The target is a DUF5666 domain-containing protein from Ectothiorhodospiraceae: MRGTVTLFNSEDGVAAVETEHGEFTVLGIMDDDAVAVGDIITGDLESLDYQVMNNETRGVSLSVYVEDTELPLEEAEQKLQ

The starting binder is an antibody Fv, numbered sequentially along each chain: VH: QVQLQESGPGLVKPSETLSLTCTVSGFSIALRDLHWVRQAPGKGLEWLGVIQEDGSTSYNTPFTSRLTISVDTSKNQFSLKLSSVTAADTAVYYCAREYAMAFNHWGQGTLVTVSS VL: EIVLTQSPDFQSVTPKEKVTITCRASQSVGLYLHWYQQKPDQSPKLLIKHAAYRASGIPSRFSGSGSGTDFTLTINSLEAEDAATYYCQQSYTPPYTFGQGTKLEIK

Predicted starting complex, target first:
């Protein structure tokens, strides 16, 4: 599954990824400097827990903790605060 | 800036109820799991319990009959009540925000002394 | 309940030395093991999450390793400001638990 990083909170290392279904996945980003807004992420964006995904824009693996899946935009925005 | 701040009485008499409030800013408490942790003087950290986003609670086993954690979303506050306190409940009490299963933000802590 | 046992309980260390603190869980916690630093009269501060990942703003001299039951926090080239008590904490299953703490002092 493919998604676009729409929001990123660098202080807490948290990203919101808009999926192909128009819903949002909230990820804890484990690696420093591993994402930016606009990056394309591939992986299982609809399953919780620890995963390794791909940052296709940067050509690197991305270690994440999936906190939430299938959120509406407003809720994802609030979680990135 | 995410901030948490504990408040409440610093002195509680034995057998009474310890009552604390955590005031939160920088995020909505409706969207995060929120924890209470305590530390007796000179001792280690002890997890007390959590209130989850959906309002459900889970308490550490020794506290299930005495502990209530509740939320007031309109004030962006959550609270701890611990009934029937003894001197063993003397501790610094912390509220903490969970992110990705870790406690990434903590309040400053407030000392509560249980003394007659 | 999952018991976390840290070693050592206390260590007096010289600046610039390497320090190793261990945390042993009574049963597997996978990668759900986190490390906190607590300086005197301060709140705990998250250092390492998920066994090996530094929290935002944590200096690179801190590193973590391990999985399952055996975990290590390493301070490579200790600095005076690292004098503190260190706690491991598991988030695999409630009740969540902390190790008893490891106090580091500067010689």
């Amino acid at each position: 599954m493919r998604g676009t990083v729409t929001l990123f909170n660098s202080e807490d290392g948290v990203a919101a990824v808009e999926t192909e279904h128009g819903e949002f996945t909230v990820l804890g980003i484990m690696d420093d400097d591993a994402v930016a807004v606009g990056d394309i992420i591939t992986g299982d964006l609809e399953s919780l827990d620890y995963q390794v995904m791909n940052n296709e824009t940067r050509g690197v693996s991305l270690s994440v903790y999936v906190e939430d899946t299938e959120l509406p935009l407003e809720e994802a925005e609030q979680k990135l605060q | 800036q995410v901030q948490l701040q504990e408040s409440g009485p610093g002195l509680v008499k034995p057998s009474e109820t310890l009552s604390l409030t955590c005031t939160v800013s920088g995020f909505s408490i409706a969207l995060r799991d929120l924890h209470w942790v305590r530390q007796a003087p000179g001792k280690g950290l002890e997890w007390l319990g959590v209130i989850q986003e959906d309002g459900s609670t889970s308490y550490n086993t020794p506290f299930t009959s005495r502990l209530t954690i509740s939320v007031d979303t309109s004030k962006n506050q959550f609270s701890l009540k611990l009934s029937s306190v003894t001197a063993a409940d003397t501790a610094v009490y912390y509220c903490a925000r969970e992110y990705a299963m870790a406690f990434n933000h903590w309040g400053q802590g407030t000392l509560v002394t249980v003394s007659s | 309940e999952i018991v976390l046992t840290q070693s050592p309980d206390f260590q007096s260390v010289t600046p610039k030395e390497k320090v190793t603190i261990t945390c042993r869980a009574s049963q597997s916690v996978g990668l759900y093991l986190h490390w906190y630093q607590q300086k005197p009269d301060q709140s705990p501060k998250l250092l390492i999450k998920h066994a090996a990942y530094r929290a935002s703003g944590i200096p690179s001299r801190f590193s973590g390793s391990g999985s399952g039951t055996d975990f290590t926090l390493t301070i490579n080239s200790l600095e005076a400001e690292d004098a503190a008590t260190y706690y491991c904490q598991q988030s695999y299953t409630p009740p969540y638990t902390f190790g008893q703490g490891t106090k580091l002092e500067i010689k």

The site spans strands, loops and a helix. The heavy chain meets the target's helix at E75, Q78 and K79, its strands at V14, Y65 and E67, and a loop at D12. The light chain covers target M30, D49 and Y50 and also reaches Y65. The site thus mixes acidic side chains with patches of nonpolar surface.

All structures and outcomes here are computed, and none has been confirmed by experiment. Each variant is made from and compared with the current lead, initially the starting design.

## Variant 1: heavy-chain M101F

Heavy-chain M101, in CDR-H3, rests against target Y65. Replacing it with phenylalanine is predicted to leave binding about the same. The ring meets the same tyrosine, suggesting that either nonpolar side chain can cover this patch. M101 stays.

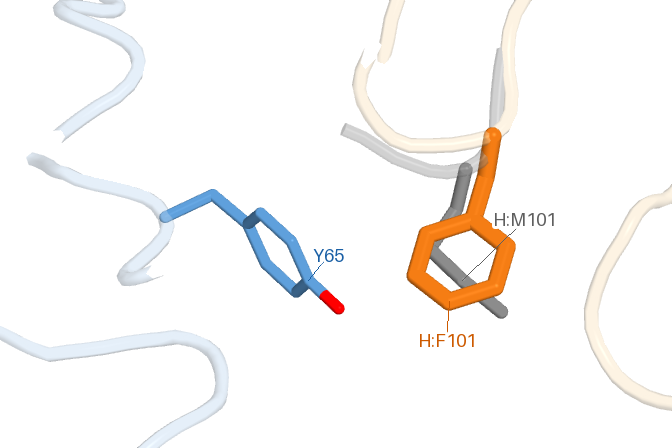
Heavy-chain M101F beside target Y65, with the old side chain gray, the new one orange and target residues blue. Throughout, dashed lines are the polar contacts of just the one model drawn; the description keeps to bonds found in a majority of the models.

## Variant 2: heavy-chain R97Y/light-chain Y53L

Heavy-chain R97 forms a salt bridge with target D12, while light-chain Y53 lies against target M30 and hydrogen-bonds to S63. Tyrosine and leucine in their respective places are predicted to diminish binding, and neither is kept. The modelled pose is too uncertain to assign new contacts, although losing the charge opposite D12 is a plausible cost.

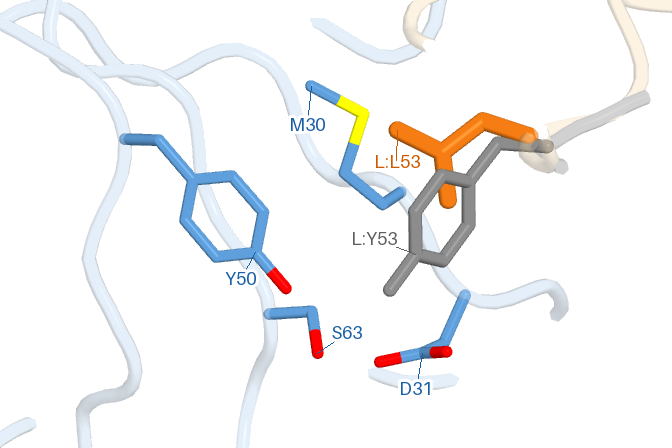
Light-chain Y53L, laid onto the earlier design's pose, with target M30, D31, Y50 and S63.

## Variant 3: heavy-chain L31Y

In CDR-H1, heavy-chain L31 touches E75 and Q78 of the target helix. A tyrosine here is predicted to boost binding greatly, and this variant becomes the current lead. Y31 contacts the same residues, so the gain probably comes from a broad ring covering their side chains more fully than leucine can.

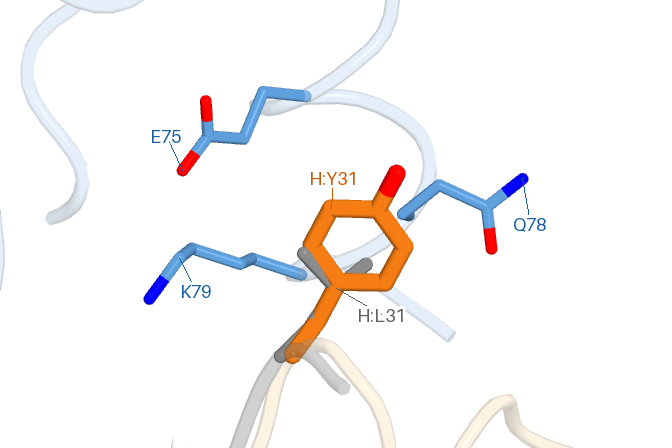
Heavy-chain L31Y with target E75, Q78 and K79.

## Variant 4: heavy-chain R32F/light-chain Y53F

Heavy-chain R32 pairs with target E67 and hydrogen-bonds to the backbone of K79, but also lies against that lysine, near its positive charge. Light-chain Y53 touches target M30. Changing both to phenylalanine is predicted to boost binding, and both replacements are carried forward.

Heavy-chain F32 packs against K79, and light-chain F53 against M30 and S63. Relief of charge repulsion may outweigh the lost salt bridge, though the gain belongs to the pair.

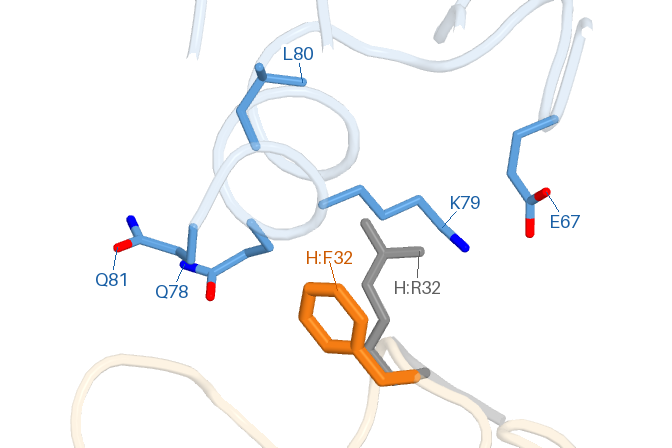
Heavy-chain R32F with target E67, Q78, K79, L80 and Q81.

## Variant 5: heavy-chain F32A/light-chain F53M

Alanine replaces heavy-chain F32, which rests on target K79, and methionine replaces light-chain F53, which rests on target M30 and S63. Predicted binding diminishes sharply, so the current lead stands.

Heavy-chain A32 has no lasting contact, while light-chain M53 lies against I29 and M30. Heavy-chain R97 and H105 also lose their bonds to target D12. One or both rings may help seat the wider interface.

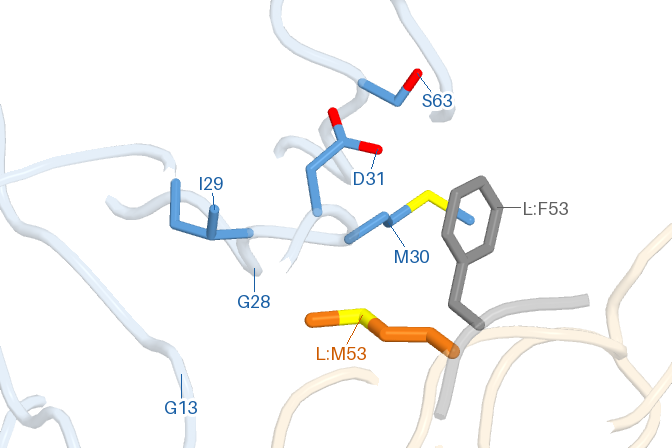
Light-chain F53M with nearby target residues, including I29, M30 and S63.

## Variant 6: heavy-chain A102L/light-chain F53Y

Heavy-chain A102, which has no stable contact with the target, becomes leucine, and light-chain F53, against target M30 and S63, returns to tyrosine. The pair is predicted to boost binding strongly and enters the current lead.

Heavy-chain L102 also lacks a stable contact, and light-chain Y53 touches M30. Elsewhere, heavy-chain Y99 gains a hydrogen bond to target D68 and contact with K79, and heavy-chain N104 meets target D12. Leucine may shape CDR-H3 from within, but its effect cannot be separated from the tyrosine's.

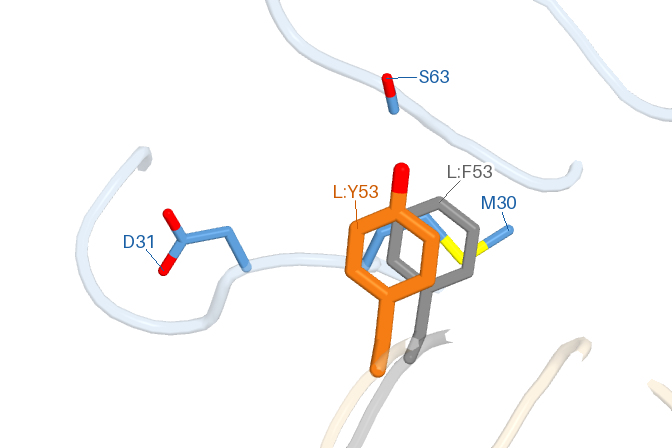
Light-chain F53Y with target M30, D31 and S63.

## Variant 7: heavy-chain A100M/light-chain S56I

Heavy-chain A100 only grazes target G28, Y65 and E67. Light-chain S56 hydrogen-bonds to the backbone of target S10 and touches E11. Replacing them with methionine and isoleucine, respectively, is predicted to diminish binding, and both are set aside.

Heavy-chain M100 spreads over V14, V26, L27, G28, Y65 and E67, whereas light-chain I56 loses the hydrogen bond. The methionine may crowd the site, or the lost polar contact may outweigh the added packing.

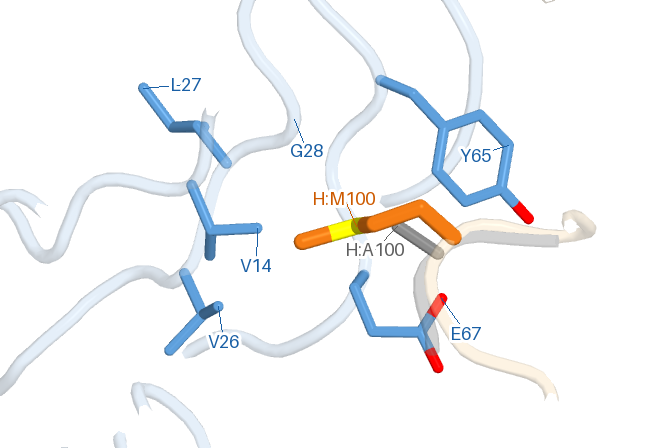
Heavy-chain A100M with target V14, V26, L27, G28, Y65 and E67.

## Variant 8: light-chain Y53M

Light-chain Y53, lying against target M30, changes to methionine on its own. This is predicted to diminish binding greatly, and tyrosine is retained.

M53 touches target I29, M30 and D31. Nearby, light-chain K49 leaves target I29 and M30 for the backbone of D12, and light-chain R54 pairs with target D32. A rigid ring probably holds this region in a better arrangement than a flexible chain does.

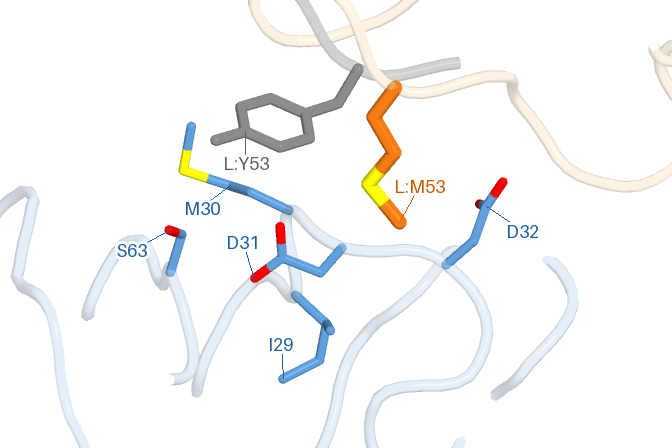
Light-chain Y53M with target I29, M30, D31, D32 and S63.

## Variant 9: heavy-chain G26A

Heavy-chain G26 just brushes target Q81. With alanine here, predicted binding is essentially unchanged. The contact remains marginal, suggesting that a methyl group at the rim has little to act on. The current lead keeps glycine.

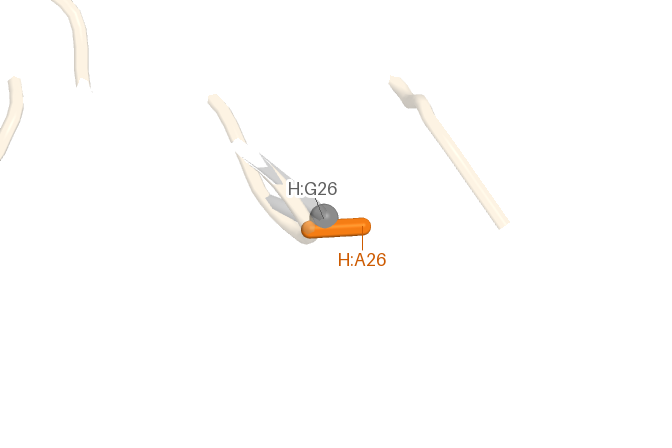
Heavy-chain G26A, with no target residue close enough to be drawn.

## Variant 10: heavy-chain Y31S/H105T

Heavy-chain Y31 now covers target E75, Q78 and K79, while heavy-chain H105 touches and hydrogen-bonds to target D12. Substituting serine and threonine, respectively, is predicted to diminish binding steeply, and the variant is dropped.

S31 hydrogen-bonds to Q78 but gives up the packing along the helix, and T105 makes no steady contact. Both side chains seem too short to do their predecessors' work.

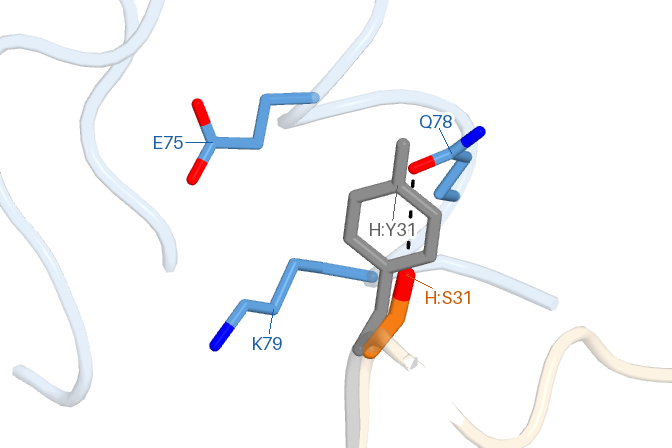
Heavy-chain Y31S with target E75, Q78 and K79.

## Variant 11: heavy-chain Y31F/light-chain K49I

Heavy-chain Y31, on the target helix, loses its hydroxyl. Isoleucine replaces light-chain K49, a framework residue that hydrogen-bonds to the backbone of target I29 and lies along M30. Together they are predicted to diminish binding markedly, leaving the current lead in place.

Heavy-chain F31 preserves the helix contacts and adds a backbone hydrogen bond with K79. Light-chain I49 loses the bond to I29 and scarcely reaches M30. That points to the lysine as the larger loss, without excluding a role for the hydroxyl.

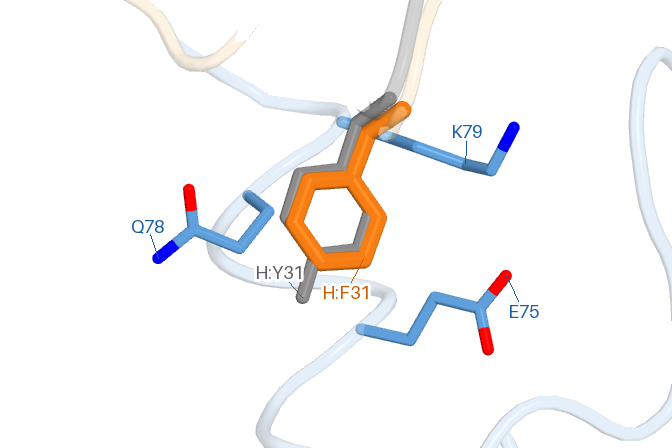
Heavy-chain Y31F with target E75, Q78 and K79.

## Variant 12: heavy-chain Y31D/H105N

Aspartate replaces heavy-chain Y31 against target E75, Q78 and K79, and asparagine replaces heavy-chain H105 at target D12. Computed binding diminishes greatly, and neither replacement is kept.

D31 touches only Q78, and N105 has no lasting partner. Lost packing and the lost hydrogen bond are likely costs, and an acid near target E75 may add repulsion.

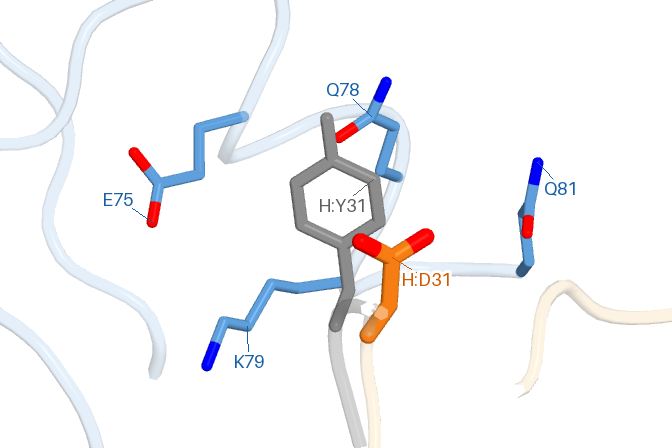
Heavy-chain Y31D with target E75, Q78, K79 and Q81.

## Variant 13: heavy-chain Y99L

Heavy-chain Y99 contacts target V14, V26, E67 and K79 and hydrogen-bonds to D68. Leucine in its place is predicted to boost binding, and it joins the current lead.

L99 retains only V14 and E67, so the contacts alone do not explain the gain. A smaller nonpolar side chain may fit against the strands with less strain.

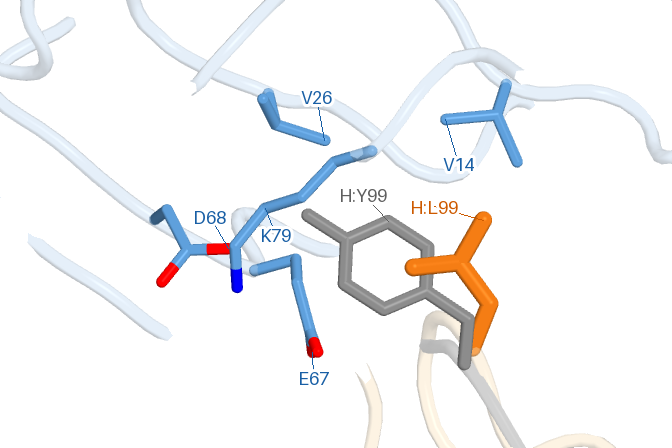
Heavy-chain Y99L with target V14, V26, E67, D68 and K79.

## Variant 14: heavy-chain L99A/light-chain Y32F

Heavy-chain L99, against target V14 and E67, is shortened to alanine. Light-chain Y32, which hydrogen-bonds to target D49 and touches Y50 and Y65, becomes phenylalanine. The combination is predicted to diminish binding and is not adopted.

Heavy-chain A99 hardly reaches E67, while light-chain F32 keeps its aromatic neighbours but cannot bond to D49. Either the missing bulk or the missing hydroxyl could be responsible.

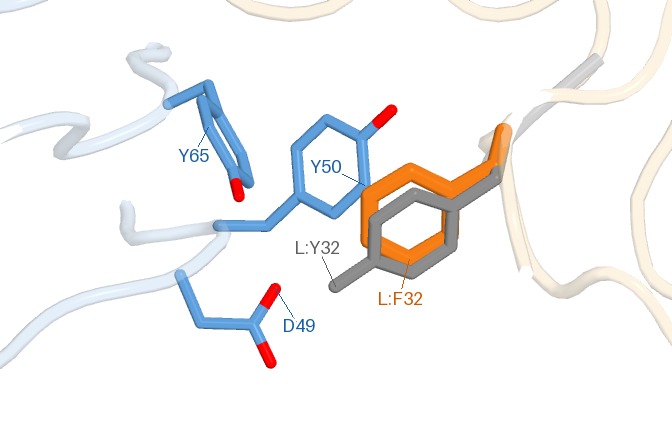
Light-chain Y32F with target D49, Y50 and Y65.

## Variant 15: heavy-chain R97A

Heavy-chain R97 forms its salt bridge with target D12 and also hydrogen-bonds to the backbone of Q81. Trimming it to alanine is predicted to diminish binding severely, so arginine stays.

A97 makes neither bond, and heavy-chain F32 loses contact with target Q78. The long, charged side chain probably anchors the acidic loop and the end of the target chain at once.

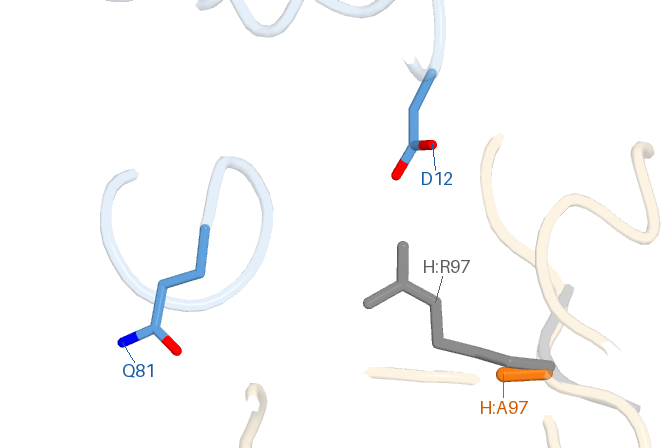
Heavy-chain R97A with target D12 and Q81.

## Variant 16: heavy-chain F32W/light-chain K49M

Tryptophan replaces heavy-chain F32, which rests on target Q78 and K79. Methionine replaces light-chain K49, which now pairs with target D32 besides contacting I29 and M30. These replacements are predicted to diminish binding greatly, and the current lead is unchanged.

Heavy-chain W32 touches only K79. Light-chain M49 keeps M30 but loses both the backbone hydrogen bond and the salt bridge. Lysine's charged tip likely matters, though the larger ring may also fit poorly.

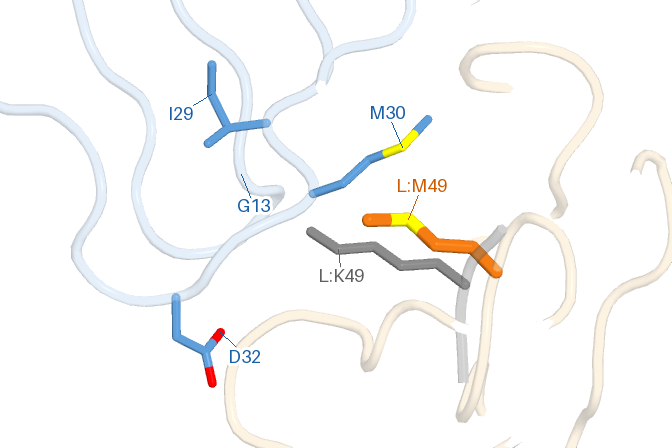
Light-chain K49M with target G13, I29, M30 and D32.

## What the predictions favor

The best design overall carries heavy-chain L31Y/R32F/Y99L/A102L with the starting light chain: VH: QVQLQESGPGLVKPSETLSLTCTVSGFSIAYFDLHWVRQAPGKGLEWLGVIQEDGSTSYNTPFTSRLTISVDTSKNQFSLKLSSVTAADTAVYYCARELAMLFNHWGQGTLVTVSS VL: EIVLTQSPDFQSVTPKEKVTITCRASQSVGLYLHWYQQKPDQSPKLLIKHAAYRASGIPSRFSGSGSGTDFTLTINSLEAEDAATYYCQQSYTPPYTFGQGTKLEIK

Its interface is modelled with confidence, and it is predicted to bind far better than the start.

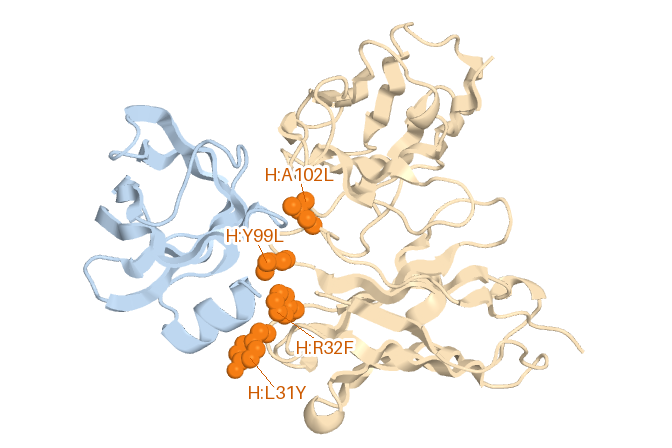
The whole final complex, with the target pale blue, the binder pale orange and side chains that differ from the start as orange spheres.

Along the target helix, the predictions favor aromatic rings: tyrosine at heavy-chain 31 and, on evidence from paired replacements, phenylalanine at heavy-chain 32. Target D12 calls for arginine at heavy-chain 97, probably supported by histidine at heavy-chain 105. Against the strands, leucine is preferred to tyrosine at heavy-chain 99, while heavy-chain 101 accepts methionine or phenylalanine. Leucine at heavy-chain 102 may help indirectly.

Around target M30, the predictions favor a ring at light-chain 53. Paired replacements also suggest keeping the polar groups of light-chain K49, Y32 and S56.

The clearest things to avoid are removing the arginine opposite target D12 and putting methionine at light-chain 53. Small or acidic side chains facing the helix, and nonpolar replacements for light-chain K49, also accompany large predicted losses. Across this site, the fit and chemistry of a side chain appear to matter more than how many target residues it touches.